# Reshaping a minibinder for a Nonomuraea phosphotransferase

Our target is a phosphotransferase from Nonomuraea.

Target sequence: MRISRGCGADTERPEGLGTMVGSHGDLHPKNALLRADGSLALIDWDTAGAYVAEQEAAGVALDWSARLGGDVDLDRFDAVVEGYRSGGGVIPSEPWVFGGWVRGYLDFMRRAGTDEREQTHARLSLLAAILPDLVKRLT

Starting minibinder: LYTKIYVDFKESSRDPVWFLLEKDDIKVEDAEDGYKAYKFKAGDDSYEVYAKSTSTSAKVKIDGEEFEADAIVQITNSI

The predicted pose of the binder on its target:
């Protein structure tokens, strides 16, 4: 996978950077469900564990920016980043903050069936195409 | 039995949302042109989602205000 190798190299985290925290590990919109009583249900905790906080935040911003059909809504990306920072969170303007998302999708692609692999590959290809713009938006 | 409904609003600042609805939370009615109306509450808001299995194009009413959206409806026995 030439494009997935390129994404991995472009988003490699320098040793020693980042803040280790406990996290759900897959805070995608599909896993945050709104109930009739107005409460949120967080589901699919299979990957919960220790993660790099900055990478988790950037990955959540990416997952929540996706429109149905695969396009990226950069206003949604900015909104997640702004919300996280207003709460005191840190996301450096560096490509490595996207590395958690990339490695998670590469790992999923190794295990996935044909249809999921194609969808995952499309997401990685989109990231590769817009990575410099995403880094600039983190400024 | 659960009904999961995804709504991705068009031309609106509203966030996309997945709903998780139990049998007693939702009323489903036939509507025009093969659409179904999915009626439910989420917190204090009343939702009506008009969706059709052959298209993602949907109309959503929230407390009487109409929105154009894309929607997916899934019926499942598991969360």
């Amino acid at each position: 996978m030439r494009i997935s190798r390129g994404c991995g190299a472009d988003t490699e985290r320098p040793e020693g950077l980042g803040t280790m925290v406990g996290s759900h590990g897959d805070l995608h919109p599909k896993n945050a469900l709104l109930r009739a009583d107005g409460s949120l249900a967080l589901i699919d905790w299979d990957t919960a564990g220790a993660y790099v906080a900055e990478q988790e935040a950037a990955g959540v911003a990416l997952d929540w920016s996706a429109r149905l059909g695969g396009d990226v809504d950069l206003d949604r990306f900015d909104a997640v980043v702004e919300g996280y920072r207003s709460g005191g969170g840190v996301i450096p303007s560096e490509p490595w903050v996207f590395g958690g998302w990339v490695r998670g999708y590469l790992d999923f692609m190794r295990r996935a069936g044909t249809d999921e692999r194609e969808q995952t590959h499309a997401r990685l290809s989109l990231l590769a195409a817009i990575l410099p713009d995403l880094v600039k938006r983190l400024t | 039995l659960y009904t999961k409904i995804y709504v991705d609003f068009k031309e609106s600042s509203r966030d996309p949302v997945w709903f998780l609805l139990e049998k007693d939370d939702i009323k489903v009615e036939d509507a025009e042109d093969g659409y179904k109306a999915y009626k439910f509450k989420a917190g204090d808001d009343s939702y009506e989602v008009y969706a059709k299995s052959t298209s993602t194009s949907a109309k959503v009413k929230i407390d009487g205000e109409e929105f154009e959206a894309d929607a997916i409806v899934q019926i499942t026995n598991s969360i």

Every structure and outcome we discuss is a computational prediction, judged at the interface, and none is a measurement.

## Step 1: Asp8Asn and Leu21Arg

We begin with Asp8Asn and Leu21Arg, which severely compromise predicted affinity. On the binder's first strand, Asp8 forms salt bridges with the target's Arg67 and Arg76, while Leu21 only grazes target Ala36. The variant cannot be placed reliably, so we have no new contacts to read. Losing a negative charge beside those arginines is a plausible cause, though Arg21 may contribute.

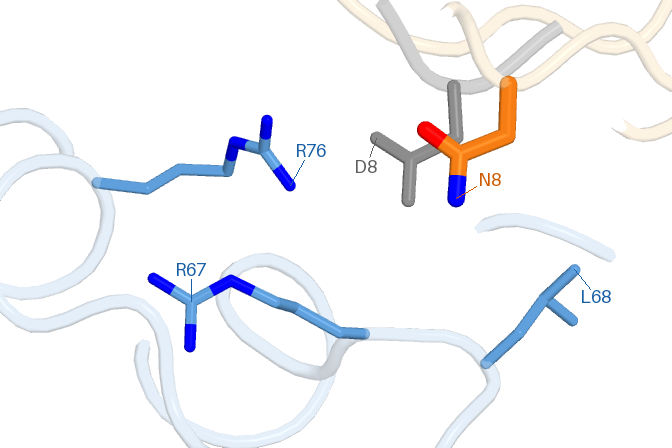
Asp8Asn beside target Arg67, Leu68 and Arg76, with the old side chain gray, the new one orange and the target's residues blue. Here and below, any dashes link polar atoms that lie close in one sampled model; the text goes by what most predictions agree on, which may be fewer bonds.

## Step 2: Val17Phe and Asp25Trp

The starting design is still the current lead, and with Val17Phe and Asp25Trp it becomes a far weaker predicted binder. Val17, on the second strand, rests against target Leu34, and the loop residue Asp25 against target Ala36. Again, no trustworthy complex emerges. Either bulky ring might crowd the interface.

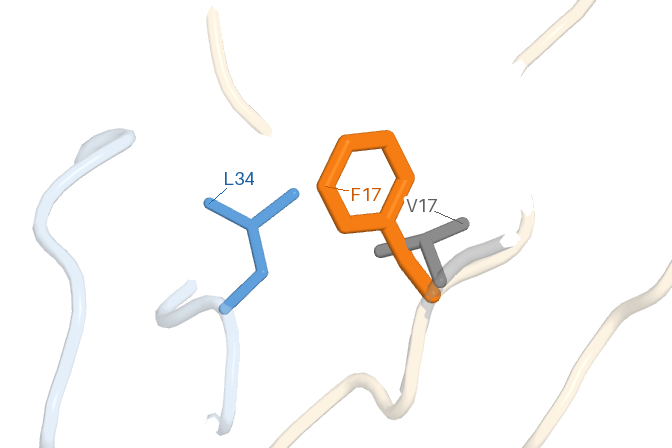
Val17Phe next to target Leu34.

## Step 3: Ala42Val and Ile62Val

Against the current lead, Ala42Val with Ile62Val ties on predicted affinity. On the fourth strand, valine touches target Leu34 as alanine does, so there seems to be room for a little more bulk. Position 62 has no lasting contact either way. We keep neither swap.

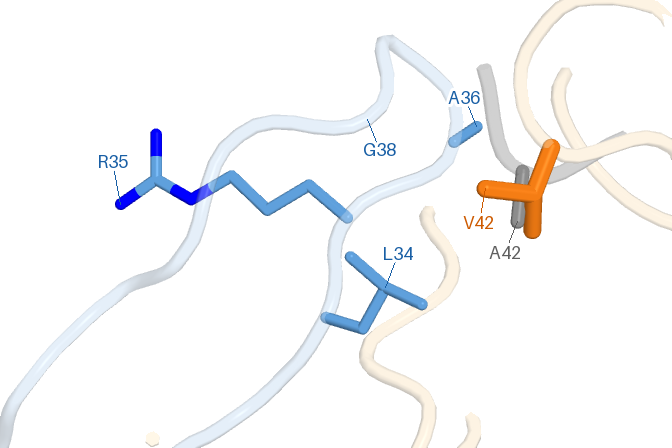
Ala42Val among target Leu34, Arg35, Ala36 and Gly38.

## Step 4: Lys4Ile and Phe19Leu

Lys4Ile and Phe19Leu together sharply compromise computed affinity. Ile4 settles against target Leu33, which the lysine only brushes, and Leu19 still meets target Leu34. These contacts don't explain the loss. Perhaps leucine covers Leu34 less well than a flat ring, but we cannot separate the swaps.

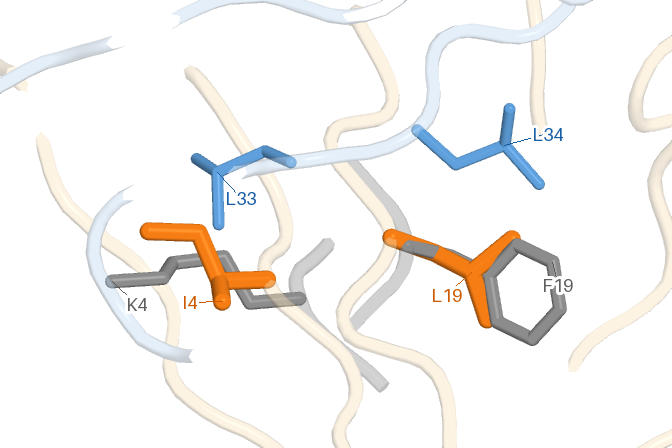
Phe19Leu and Lys4Ile with target Leu33 and Leu34.

## Step 5: Asp8Glu and Thr56Tyr

Now we build Asp8Glu and Thr56Tyr into the current lead, and get the stronger predicted binder. Glu8 keeps the salt bridge to target Arg67 and the hydrogen bond to the Leu68 backbone, and its longer chain lies against both residues. It gives up target Arg76, which pairs with binder Asp15 instead. In a loop, Tyr56 touches Leu68 as threonine did, while binder Ile72 loses that contact.

Extra packing with the charge preserved may explain the gain. We carry both swaps forward.

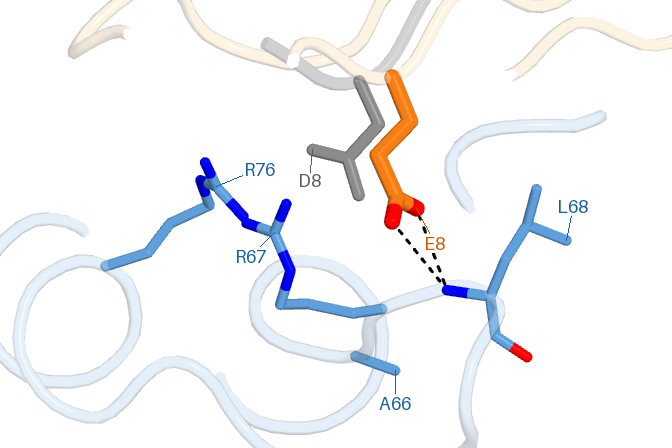
Asp8Glu near target Ala66, Arg67, Leu68 and Arg76.

## Step 6: Leu20Phe and Lys41Ser

Against our new lead, Leu20Phe with Lys41Ser loses on predicted affinity. Phe20 preserves the second strand's backbone pairing with target Leu34 and reaches beyond Leu33 to Arg35. Position 41 only skims target Ala36 either way. Elsewhere, binder Lys4 leaves Leu33 and Asp70 leaves Leu68, though Ile72 returns there. The ring may nudge the binder out of its fit.

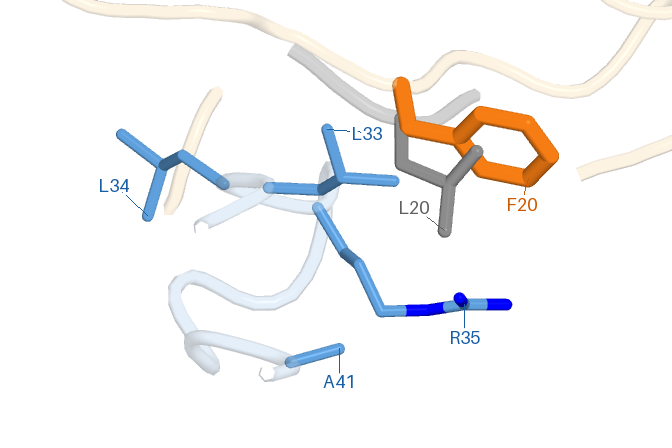
Leu20Phe beside target Leu33, Leu34 and Arg35.

## Step 7: Phe19Tyr and Glu22Asp

Phe19Tyr and Glu22Asp spare predicted affinity. Tyr19 still presents a ring to target Leu34, although binder Ala42 loses its contact there. The shorter Asp22 gives up a marginal touch on target Arg35. So position 19 seems to accept a hydroxyl on its ring. The current lead stays.

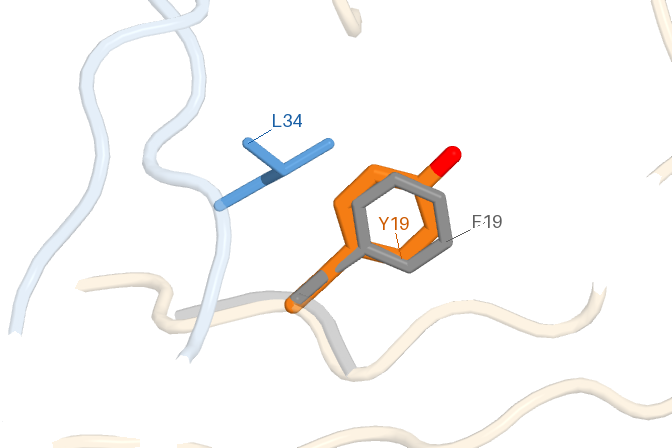
Phe19Tyr next to target Leu34.

## Step 8: Glu8Asp and Asp15Leu

Built from the current lead, the Glu8Asp and Asp15Leu variant is expected to be the stronger binder. Notice the exchange. Position 15, in a loop, gives up its salt bridge to target Arg76, and the leucine nestles against that arginine and Trp64. Meanwhile Asp8 again bridges both Arg67 and Arg76.

Nearby, the backbones of binder Phe9 and Lys10 gain hydrogen bonds to Arg76 and Arg67 respectively, and Ser12 bonds to target Asp73. It appears Asp8 can satisfy the charges, freeing position 15 for hydrophobic contact. Both swaps go forward.

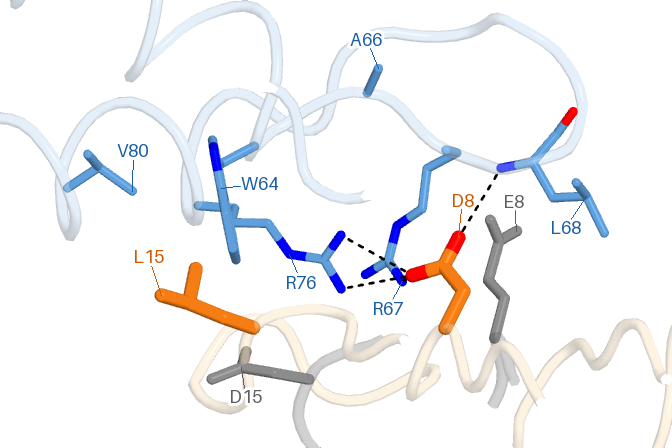
Glu8Asp and Asp15Leu with target Trp64, Arg67, Leu68 and Arg76.

## Step 9: Phe19Gly and Tyr56Asn

Against this lead, Phe19Gly with Tyr56Asn loses heavily on modelled affinity. Glycine hardly reaches target Leu34, and Asn56 no longer holds target Leu68. The binder's contacts with Leu33 through Lys4 and with Ile43 through Ile79 also go. Uncovering both leucines probably explains the drop, in unknown shares.

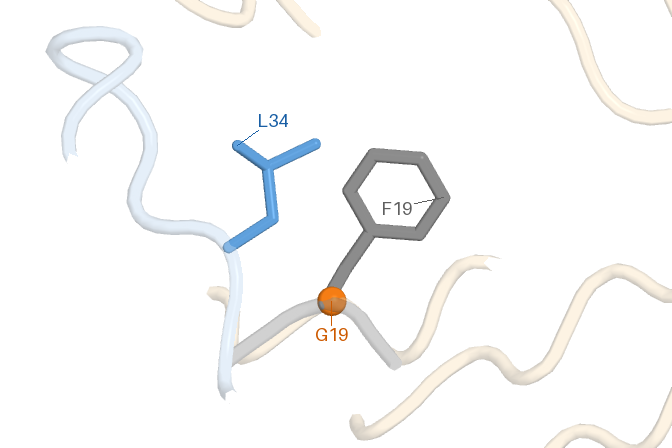
Phe19Gly next to target Leu34.

## Step 10: Phe9Val and Val17Ala

Phe9Val and Val17Ala compromise predicted affinity. Position 9 binds the target's arginines through its backbone, and valine keeps those bonds. Ala17, however, falls almost out of reach of target Leu34, and the hydrogen bonds from binder Asp8, Lys10 and Ser12 disappear. Thinner packing or a loosened loop could be responsible.

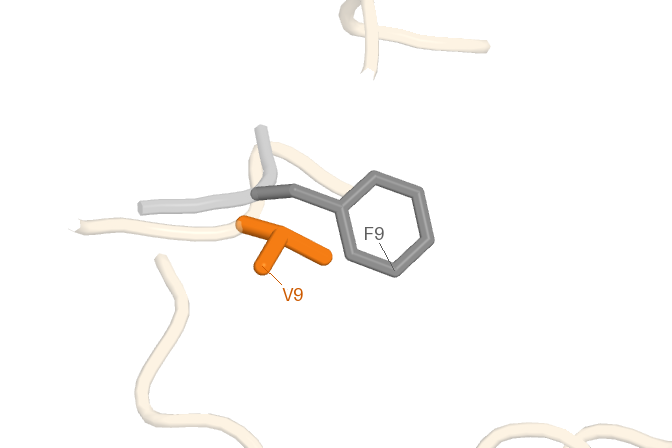
Phe9Val, with no target residue near enough to draw.

## Step 11: Tyr6Phe and Asp8Arg

Add Tyr6Phe and Asp8Arg to the current lead, and we have a much weaker predicted binder. Phe6 still leans on target Leu68. Arg8 finds a hydrogen bond to the target's Ala66 backbone, but it forfeits the salt bridges and puts positive charge close to Arg76. The backbones of binder Phe9 and Lys10 also release Arg67. Charge reversal is the likelier culprit, in line with step 1.

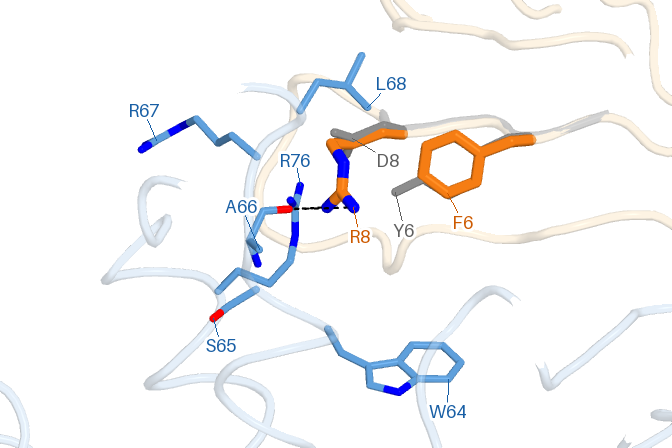
Asp8Arg and Tyr6Phe near target Ala66, Arg67, Leu68 and Arg76.

## Step 12: Ala42Val and Tyr56Thr

Against the current lead, Ala42Val with Tyr56Thr ties on computed affinity and is not kept. Val42 still meets target Leu34, and Thr56 still meets Leu68. Since Val42 also looked neutral earlier, the tyrosine from step 5 seems dispensable here. That points to Leu15 as the more important departure from the start.

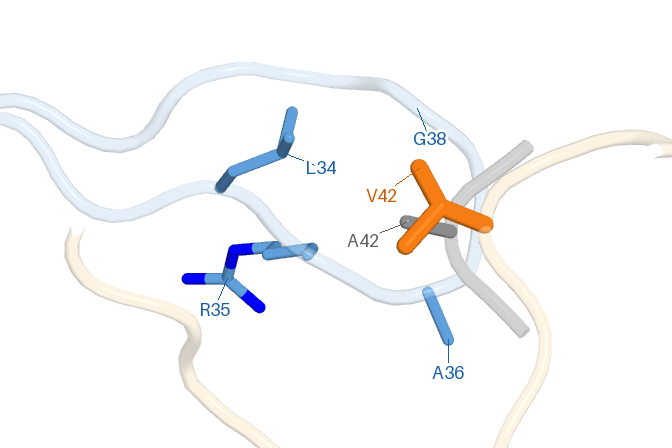
Ala42Val with target Leu34, Arg35, Ala36 and Gly38.

## Step 13: Lys10Ser and Ser57Pro

Lys10Ser and Ser57Pro leave predicted affinity about where it was. Position 10 bonds to target Arg67 through its backbone, which serine can do equally well. Position 57, in another loop, stays clear of the target. The current lead stands.

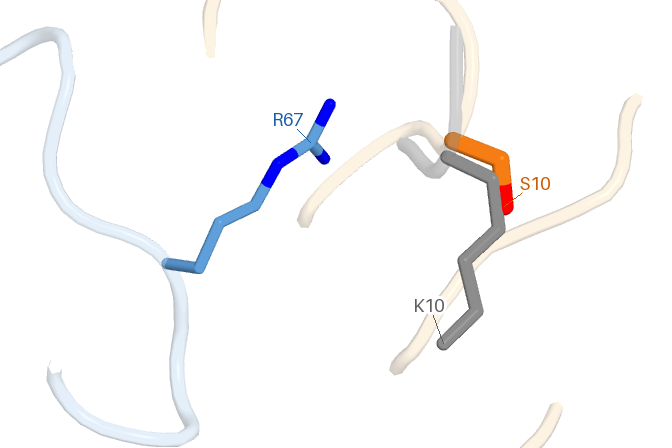
Lys10Ser beside target Arg67.

## Step 14: Lys10Asp and Tyr56Ile

Built from the same lead, the Lys10Asp and Tyr56Ile variant is predicted to bind neither more strongly nor more weakly. Asp10 keeps the backbone bond to target Arg67 but forms no salt bridge, so an acid near an arginine is no guarantee of a gain. Ile56 makes only slight contact with target Leu68, again suggesting that this position is forgiving. We keep neither.

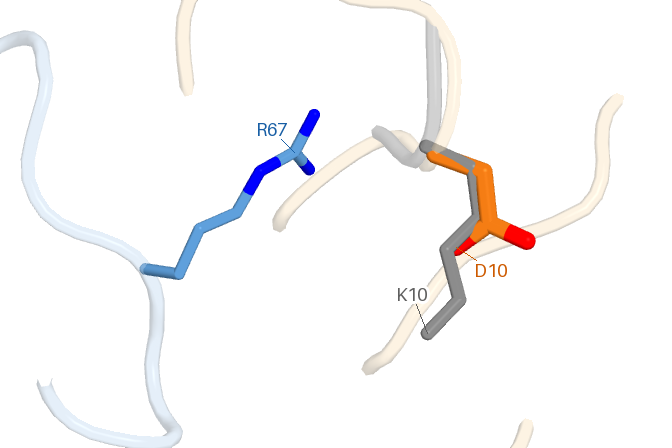
Lys10Asp beside target Arg67.

## Step 15: Ser12Met and Asp70Ser

Against the current lead, Ser12Met with Asp70Ser loses by a wide margin on predicted affinity. Methionine lies against target Asp73 but cannot replace serine's hydrogen bond. On the seventh strand, Ser70 largely withdraws from target Leu68. The binder shifts, and its Leu15 and Pro16 come away from target Trp64. Either swap could trigger that movement.

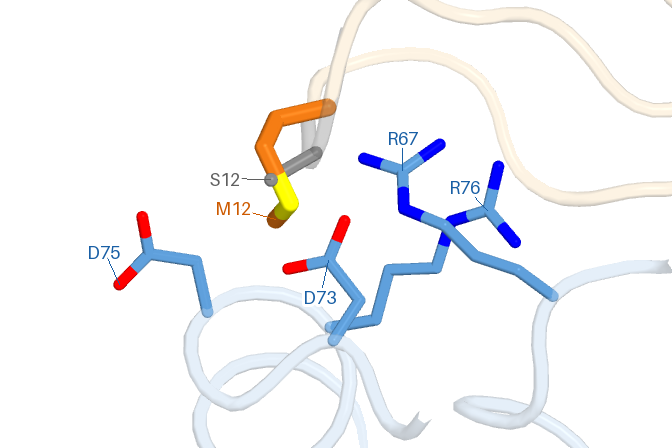
Ser12Met near target Arg67, Asp73, Asp75 and Arg76.

## Step 16: Ser12Asn and Pro16Trp

Ser12Asn and Pro16Trp greatly compromise modelled affinity. Asparagine is polar, yet it too fails to bond with target Asp73. Trp16 keeps target Arg76 but trades Trp64 for Pro29, and binder Lys10 loses its backbone bond to Arg67. This loop may depend on a short serine, a rigid proline, or both.

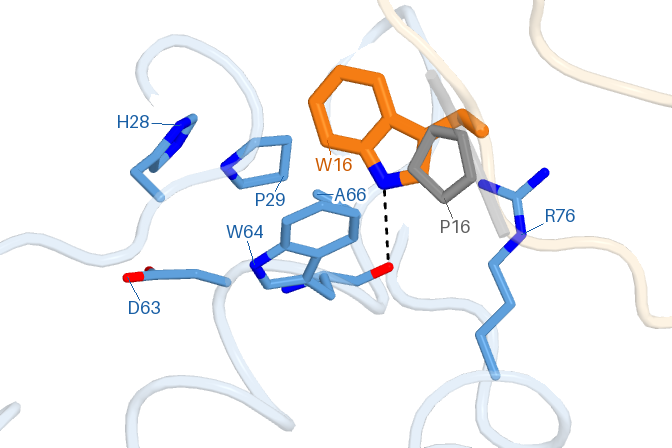
Pro16Trp among target Pro29, Trp64 and Arg76.

## Step 17: Asp8Tyr and Asp25Ile

With Asp8Tyr and Asp25Ile, the current lead becomes a weaker predicted binder. Tyr8 looks busy, lying along target Ala66, Arg67 and Arg76 and hydrogen bonding to Arg76 and the Ser65 backbone. But the salt bridges are gone, binder Tyr6 leaves Leu68, and the backbone bonds to Arg67 break. Ile25 still touches target Ala36. The new contacts apparently cannot replace the charge, though Ile25 may share the blame.

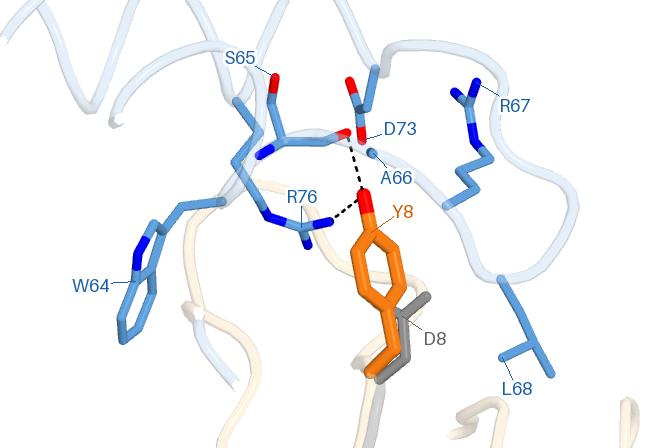
Asp8Tyr among target Ser65, Ala66, Arg67 and Arg76.

## Step 18: Asp25Glu and Glu32Pro

Against the current lead, Asp25Glu with Glu32Pro ties on expected affinity. Glu25 retains both the charge and the contact with target Ala36, while position 32, on the third strand, remains away from the interface. Binder Leu20 picks up target Arg35 without evident benefit. Neither swap is kept.

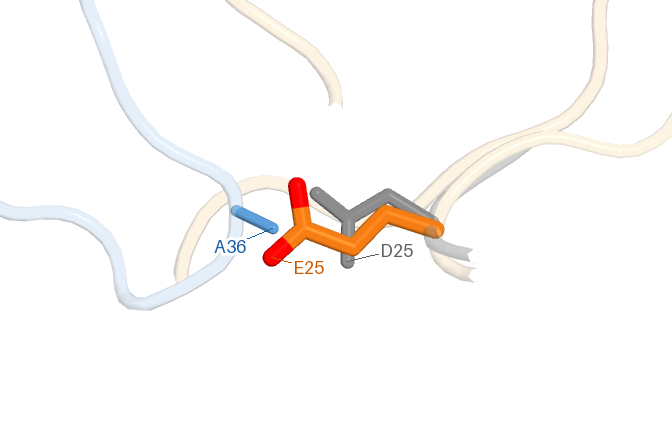
Asp25Glu next to target Ala36.

## What this target wants

Our best design comes from step 8. It differs from the start only by Asp15Leu and Thr56Tyr, has a confidently modelled interface, and is predicted to bind far better.

Final sequence: LYTKIYVDFKESSRLPVWFLLEKDDIKVEDAEDGYKAYKFKAGDDSYEVYAKSTSYSAKVKIDGEEFEADAIVQITNSI

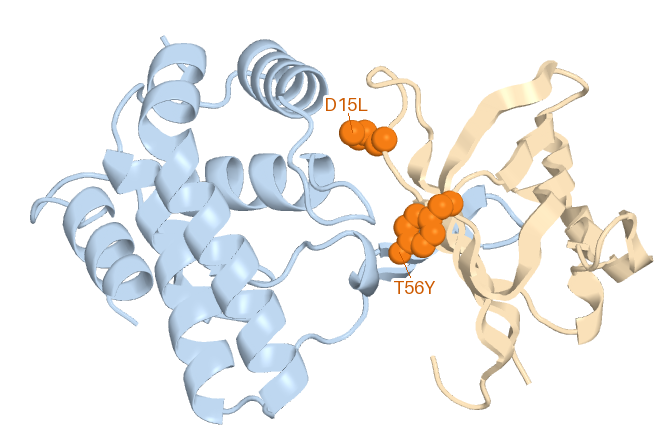
The final complex, with the target pale blue, the binder pale orange and side chains that differ from the start as orange spheres.

The predictions favor an acid at binder position 8, facing target Arg67 and Arg76, with aspartate reaching both. In the following loop they favor Leu15 and Pro16 against target Trp64, and Ser12 bonded to Asp73.

They also favor keeping the second strand, where binder Trp18 and Leu20 pair with the backbone of target Leu34. Around that leucine, the better designs have a mid-sized valine at 17, an aromatic ring at 19 and a small residue at 42. Binder Tyr6, Asp70 and Ile72 cover target Leu68, while positions 10 and 56 accept some variety.

What should we avoid? The predictions disfavor neutral or positive residues at 8, longer side chains at 12, loss of the ring at 19, and added bulk at 16, 17 or 20. At 25, only the acidic replacement held up. Because every swap came with a partner, each of these preferences remains an inference.